Interviewer: What is the target?

Designer: It is meuNaTx-4, a sodium channel toxin from the scorpion family Buthidae.

Interviewer: Our target sequence is: MKNLFVTLLMIALLTEMEYAANFDDGYPIKNGCRISCIPSEHDDLCNKFCKENKAESGGCDFDADACKCWGELDGMEIWEPKSSKCNSWNDNLITKILEN

And the starting design, an 89-residue minibinder, is: MDKEVRRLANKLEYLIFLAYRALKKRGEANEEDFELVKELYKELKKKADKAESPEEVIKAFKEVLEKRDGEFMILLIEEIQKLFKEALQ

Predicted starting complex, target first:
Amino acid sequence: MKNLFVTLLMIALLTEMEYAANFDDGYPIKNGCRISCIPSEHDDLCNKFCKENKAESGGCDFDADACKCWGELDGMEIWEPKSSKCNSWNDNLITKILEN
Amino acid sequence: MDKEVRRLANKLEYLIFLAYRALKKRGEANEEDFELVKELYKELKKKADKAESPEEVIKAFKEVLEKRDGEFMILLIEEIQKLFKEALQ
């Protein structure tokens, strides 16, 4: 098993520039707020949202309890810690966002 | 931190997240396994934030995954390898 891990690491080292190119992360904003979610339970819902908005994938972040998207994030407004004010956190749950 | 280094770190953090998601979807991850993955994710993020080169990020990834043993860790590493192979196609 560790031999497979070492092989994975060697491959990653050899291809790291291409593998990680244009691969960013961020928390999308709706209604001035990050999109809230329950970690583990809402991973598929956050993933659906992120893919619908042209990211490669997404999930519910373990620390922020908010949907996180990975990949190319050009099509989304991305949260910045210093600038957003959120007035409607309870109405910004991923289940409610996807009902529309 | 160099943009390239940060993007590699993001990708490795993502592989941990995806591998867990796949295992959970197949019924192969319990609540203790979730807590373990959360720790691995946070530890990788912390170590990677200090990295100044791609080699240091990969070393951090290796250290985080090697620190722990057990059946779930074997499954997690196998899933990470599978996802990485698929991404190269």
């Amino acid at each position: 098993m560790k031999n497979l891990f070492v092989t994975l690491l060697m491959i990653a080292l050899l291809t790291e520039m291409e593998y990680a190119a244009n691969f960013d992360d961020g928390y999308p904003i709706k209604n001035g707020c990050r999109i809230s979610c329950i970690p583990s339970e809402h991973d598929d819902l956050c993933n659906k949202f992120c893919k619908e908005n042209k990211a490669e994938s997404g999930g519910c972040d373990f620390d922020a309890d908010a949907c996180k998207c990975w990949g190319e994030l050009d099509g989304m407004e991305i949260w910045e810690p210093k600038s957003s004010k959120c007035n409607s956190w309870n109405d910004n749950l991923i289940t409610k966002i996807l009902e529309n | 931190m160099d943009k390239e280094v940060r993007r590699l770190a993001n990708k490795l953090e993502y592989l941990i997240f995806l591998a867990y998601r796949a295992l959970k979807k197949r019924g192969e991850a319990n609540e203790e396994d979730f807590e373990l993955v959360k720790e691995l994710y946070k530890e990788l993020k912390k170590k990677a934030d200090k990295a100044e080169s791609p080699e240091e990020v990969i070393k951090a990834f290796k250290e985080v995954l090697e620190k722990r043993d057990g059946e779930f860790m074997i499954l997690l590493i196998e899933e990470i390898q599978k996802l990485f192979k698929e991404a190269l196609q």

Where is the site?

Designer: It spans the target's greasy N-terminal helical region, a loop carrying F23, D24 and D25, and the strands and loops around F62 and W70. Nothing here is measured in a lab; structures and outcomes alike are computed. Each variant mutates the binder and is compared with the template, the best design so far.

Interviewer: Is E4I+L8N+E66D predicted to improve binding?

Designer: No, it is a large regression, with no reliable pose. Binder L8, in helix 1, rests against target A20, whereas E4 and E66 contribute little contact. A polar asparagine may suit that spot poorly, but the three effects can't be separated.

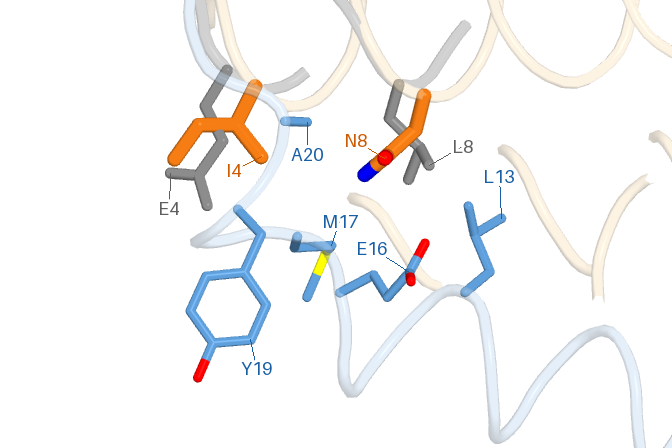
L8N and E4I near target Y19 and A20, with old side chains gray, new ones orange and target residues blue. These views use one predicted model apiece and draw its polar contacts as dashes; the text goes by what most predictions agree on, which may be fewer bonds.

Interviewer: Does Y20L+R21Q+I58Y improve complementarity?

Designer: No, predicted binding worsens. In helix 1, L20 trades a hydrogen bond to target S40 for contact with target F62. Q21 bonds to target D43 instead of S57 and G58. In helix 3, the bulkier Y58 meets target M10 instead of L13. Any of these trades could be responsible.

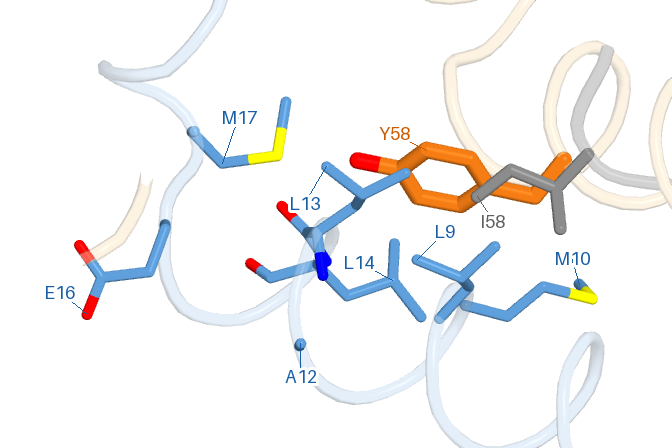
I58Y near target M10 and L13.

Interviewer: Does R7E+N10S retain less affinity than the template?

Designer: Yes, far less is predicted, and the model finds no convincing pose. Binder R7 lies along target A20, N22 and F23 and forms a salt bridge with D24, while binder N10 touches target D25. Glutamate beside those two aspartates probably brings repulsion, though N10S may contribute.

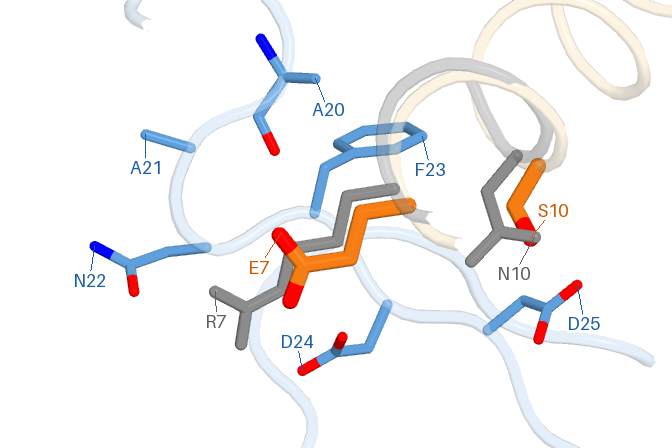
R7E and N10S, laid onto the earlier design's pose, near target F23, D24 and D25.

Interviewer: Does F17H+Q81L represent an improvement?

Designer: No, predicted binding is neither better nor worse. Histidine keeps the phenylalanine's contacts with target D43, G59, F62 and W70 and adds a hydrogen bond to D43. In helix 4, L81 reaches target F5 and L9. The added contacts bring no net gain, so the starting design remains the template.

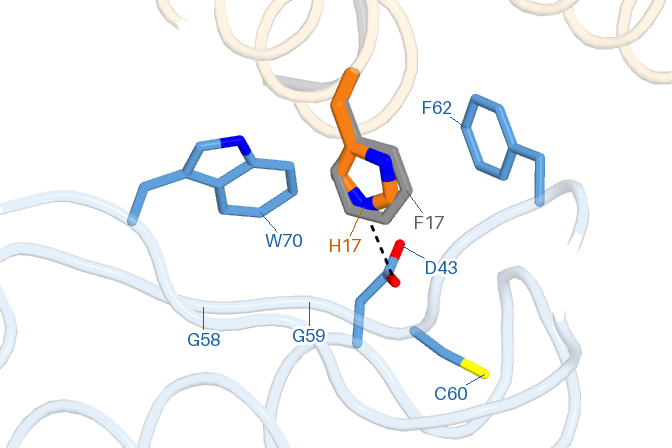
F17H among target D43, G59, F62 and W70.

Interviewer: Does N10A+Y14H+R21M make for a better fit?

Designer: Yes, predicted binding improves greatly. A10 touches target F23 as well as D25, and its backbone hydrogen-bonds to target W70. H14 preserves the tyrosine's contacts with target F23 and W70 and its bond to S57. M21 gives up the arginine's hydrogen bonds and leans on target D43. Binder E13 also gains a salt bridge with target K68. Smaller side chains may let helix 1 settle closer, though the credit is shared. All three carry forward into the new template.

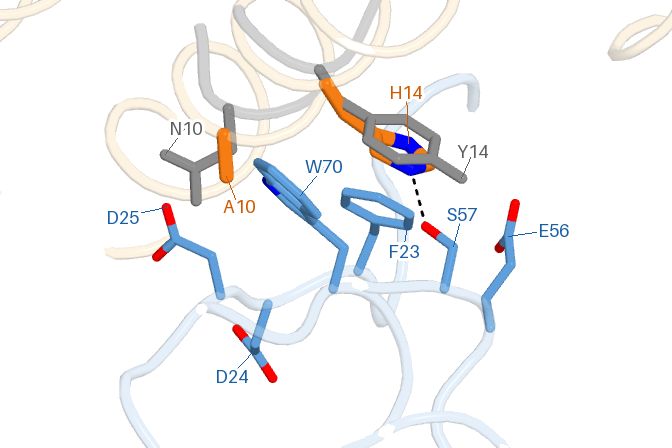
Y14H and N10A near target F23, D25, S57 and W70.

Interviewer: Does L8Q+E13D+F17H hold less affinity than that template?

Designer: No, about the same is predicted. Q8 loses target A20. D13, like the glutamate, pairs with target K68 while sitting near the like-charged D25. H17 touches only target F62 and W70, with no bond to D43. Binder R6 takes over R7's salt bridge to target D24, which may compensate. The template stays.

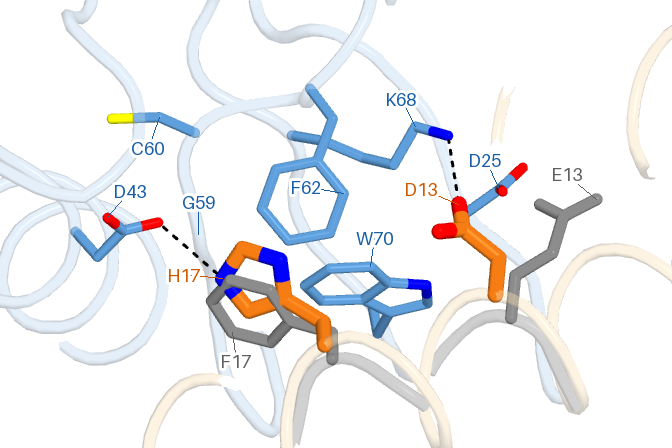
F17H and E13D near target D25, F62, K68 and W70.

Interviewer: Is A10R+H14L+A87H an improvement?

Designer: No, a regression is predicted. R10 still touches target F23 and D25 but loses the backbone bond to W70. L14 keeps the aromatic neighbours but cannot hydrogen-bond to target S57, and H87 only grazes the target. Binder R7 also cedes its salt bridge to R6. The lost hydrogen bonds plausibly matter.

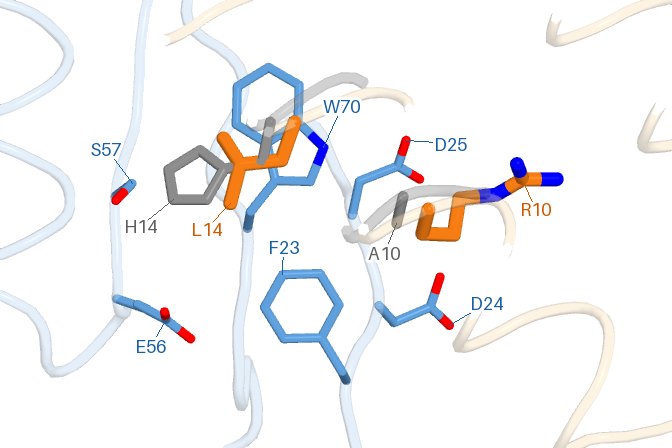
A10R and H14L near target F23, D25, S57 and W70.

Interviewer: Does F17H+E78K improve complementarity?

Designer: Yes, predicted binding improves. H17 hydrogen-bonds to target D43 while staying against G59, F62 and W70, so a polar ring seems suited to this partly acidic spot. K78, in helix 4, touches target F5 as the glutamate does, and binder K45 gains a salt bridge with target D61. Lysine may also suit the target's net negative charge. F17H brings no net gain in its earlier combinations, so the credit belongs to the pair, and both join the template.

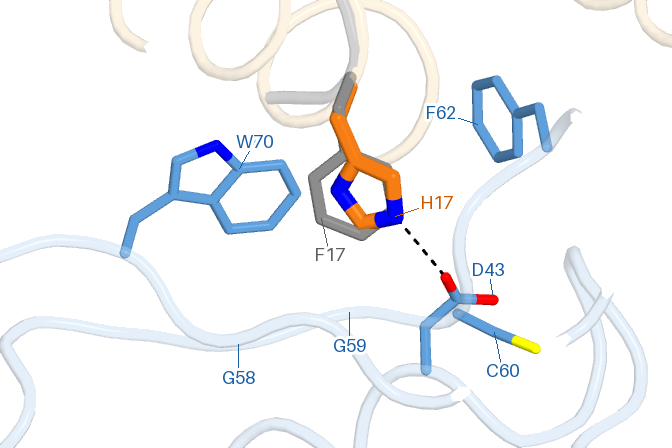
F17H beside target D43, F62 and W70.

Interviewer: Does Y41H+I74E+I77T retain less affinity?

Designer: Yes, less is expected. Binder Y41, in helix 2, hydrogen-bonds to target D61 and K68; the shorter histidine keeps only a contact with F62. In helix 4, E74 lets go of target K2 and F5, and T77 retains only F5. Two parts of the interface thin out together.

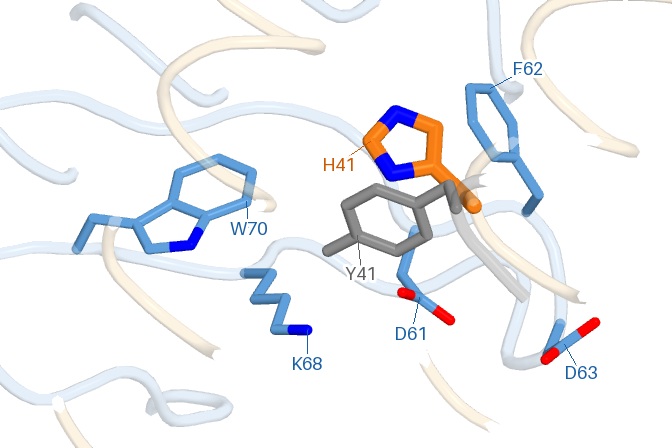
Y41H near target D61, F62 and K68.

Interviewer: Does R7A+L8R+E55A bind better?

Designer: No, the prediction is a regression. A7 touches target Y19 but gives up the arginine's contacts, including the D24 salt bridge. R8 moves from target A20 to M17, and A55 loses a marginal contact. Binder R6 picks up target D24, apparently without making up the losses.

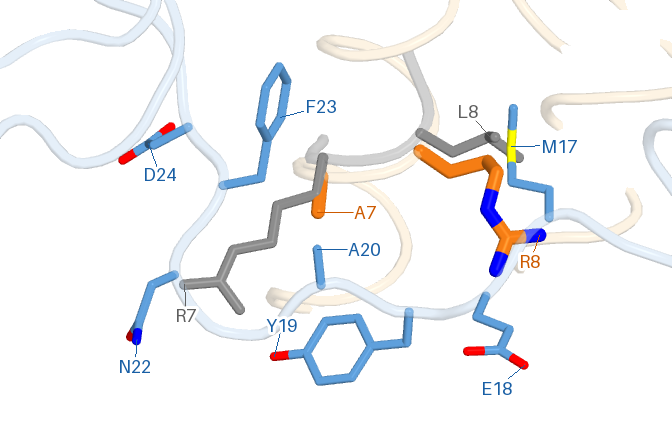
R7A and L8R near target M17, Y19, A20 and D24.

Interviewer: Does Y20F+I74E improve the fit?

Designer: No, modelled binding worsens. F20 stays against target F62 but lacks the hydroxyl that bonds to target S40. E74 again loses target K2 and F5, as might be expected of a charge placed beside an aromatic ring. Either mutation could explain the drop.

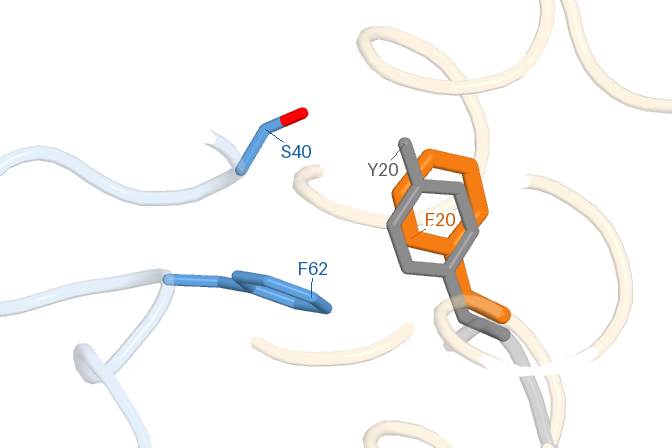
Y20F near target S40 and F62.

Interviewer: Does K24S+L65W+A87M keep less affinity?

Designer: Yes, it is predicted to keep less. Binder K24 hydrogen-bonds to the side chain and backbone of target S40, which serine seems too short to reach. W65, in helix 3, keeps its backbone bond to target K2 and adds contact with K2 and V6, while M87 only brushes the target. Binder R7 and K11 also lose target F23 and Y19, respectively.

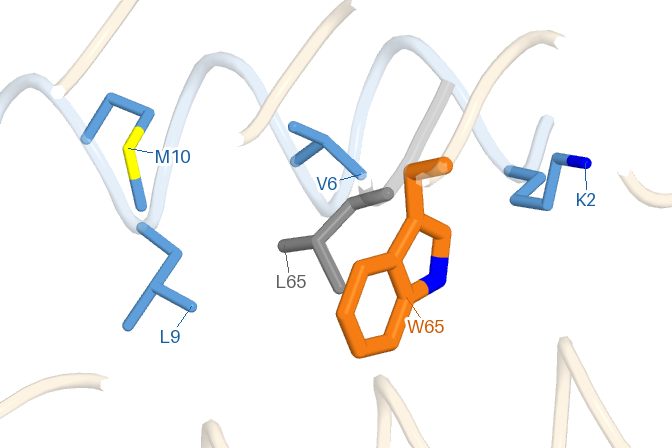
L65W near target K2 and V6.

Interviewer: Is A10I+Y41E+R68V a step forward?

Designer: No, a large regression is predicted. The branched I10 touches more of the target's acidic loop but loses the backbone bond to W70. E41 forfeits both tyrosine hydrogen bonds and brings negative charge toward target D61 and D63. V68, in a binder loop, keeps its backbone bond to target K2, so the first two are likelier causes.

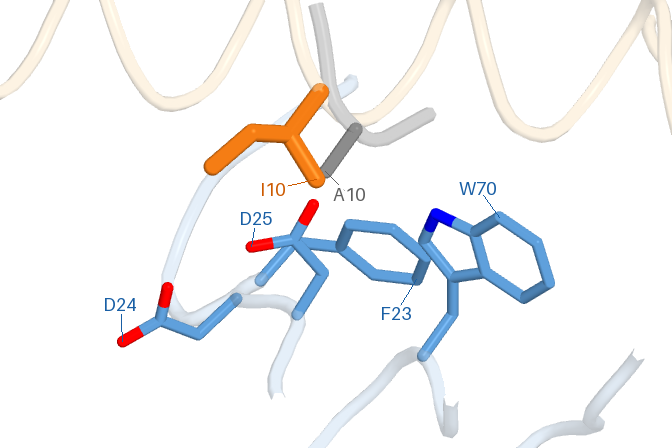
A10I near target F23, D24, D25 and W70.

Interviewer: Does R7K+E55R improve complementarity?

Designer: No, predicted binding worsens sharply. K7 keeps the charge yet only skims target N22, F23 and D24, without the salt bridge. R55, like the glutamate, hardly meets target L14. This suggests that arginine's reach and flat guanidinium group matter at position 7, although the charge reversal at 55 could also count.

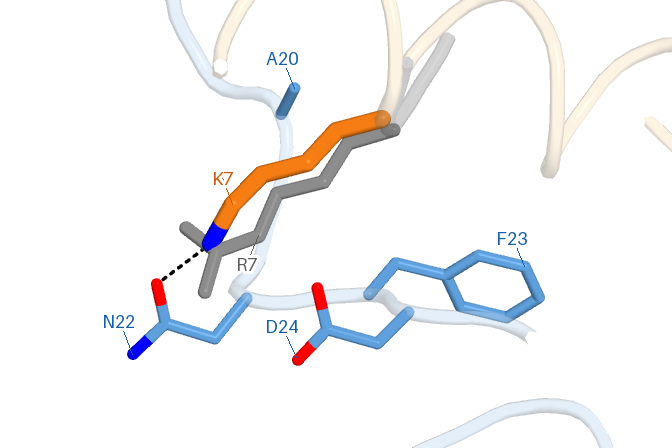
R7K near target N22, F23 and D24.

Interviewer: Does I77T+Q81L retain less affinity?

Designer: No, about the same is computed. T77 stays against target F5 and V6 and hydrogen-bonds to N3, while L81 makes firmer contact with target L8 and L9. Binder L65, E66 and R68 lose their backbone bonds to target K2. Gains and losses seem to cancel, and the template stays.

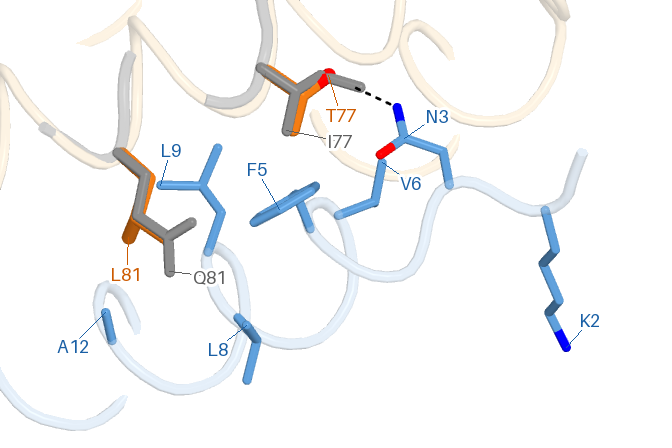
I77T and Q81L near target N3, F5, V6 and L9.

Interviewer: Does K11L+E66L represent an improvement?

Designer: No, it is a predicted regression. L11 keeps target Y19 and F23 and adds A20; L66 keeps its contacts and adds target N3. The mutated residues' contacts don't explain the drop, though binder L15 and F84 both lose target Y19, which may matter.

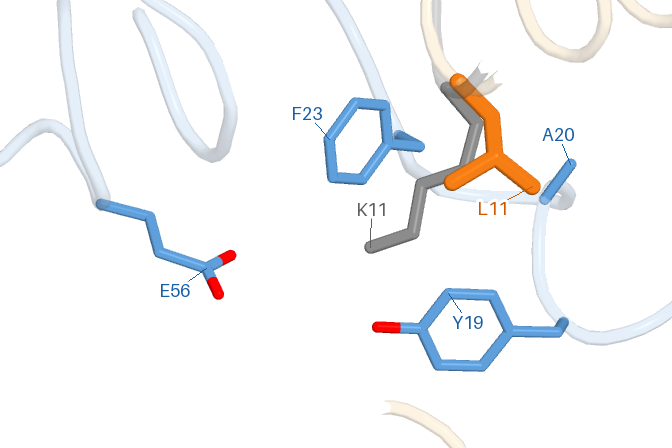
K11L near target Y19, A20 and F23.

Interviewer: Does L8Q+K11R+L65P give a closer fit?

Designer: No, predicted binding worsens, and the pose shifts. Q8 loses target A20, while R11 keeps Y19 and F23. P65 loses the backbone bond to target K2, and proline may distort helix 3. Since L8Q appears in an earlier neutral variant, the proline is a reasonable suspect, though unproven.

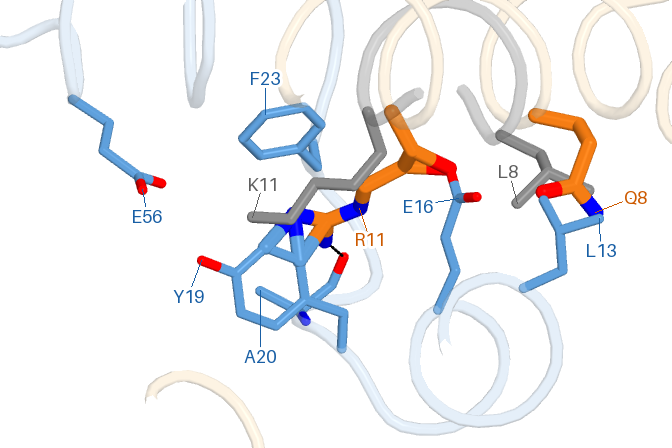
K11R and L8Q near target Y19, A20 and F23.

Interviewer: Which design comes out best overall?

Designer: The one carrying N10A+Y14H+F17H+R21M+E78K, predicted to bind far better than the start, with a confidently modelled interface.

Its sequence is: MDKEVRRLAAKLEHLIHLAYMALKKRGEANEEDFELVKELYKELKKKADKAESPEEVIKAFKEVLEKRDGEFMILLIKEIQKLFKEALQ

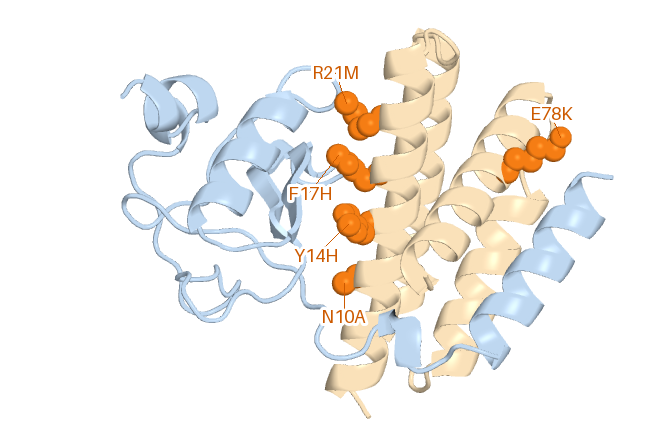
The final complex, with the target pale blue, the binder pale orange and side chains that differ from the start as orange spheres.

Interviewer: So what does this target want from a binder?

Designer: The mutations come in groups, so each preference is an inference. Along binder helix 1, the predictions favor arginine at 7 for target D24, a small alanine at 10, and histidines at 14 and 17 that lie against target W70 while bonding to S57 and D43. They also favor methionine at 21, lysine at 11 against target Y19 and F23, and tyrosine at 20 and lysine at 24 to reach target S40.

In helix 2, they favor tyrosine at 41 to link target D61 and K68, with lysine at 45 near the aspartates. Helices 3 and 4 cover the target's greasy N-terminal region with hydrophobic residues such as I58, F61, I74 and F84, alongside lysine at 78, while 77 and 81 tolerate some change.

The predictions disfavor variants that replace R7, enlarge position 10, remove the hydroxyl at 20 or 41, or put glutamate at 74 or proline at 65. Extra greasy contact alone is no guarantee of a predicted gain.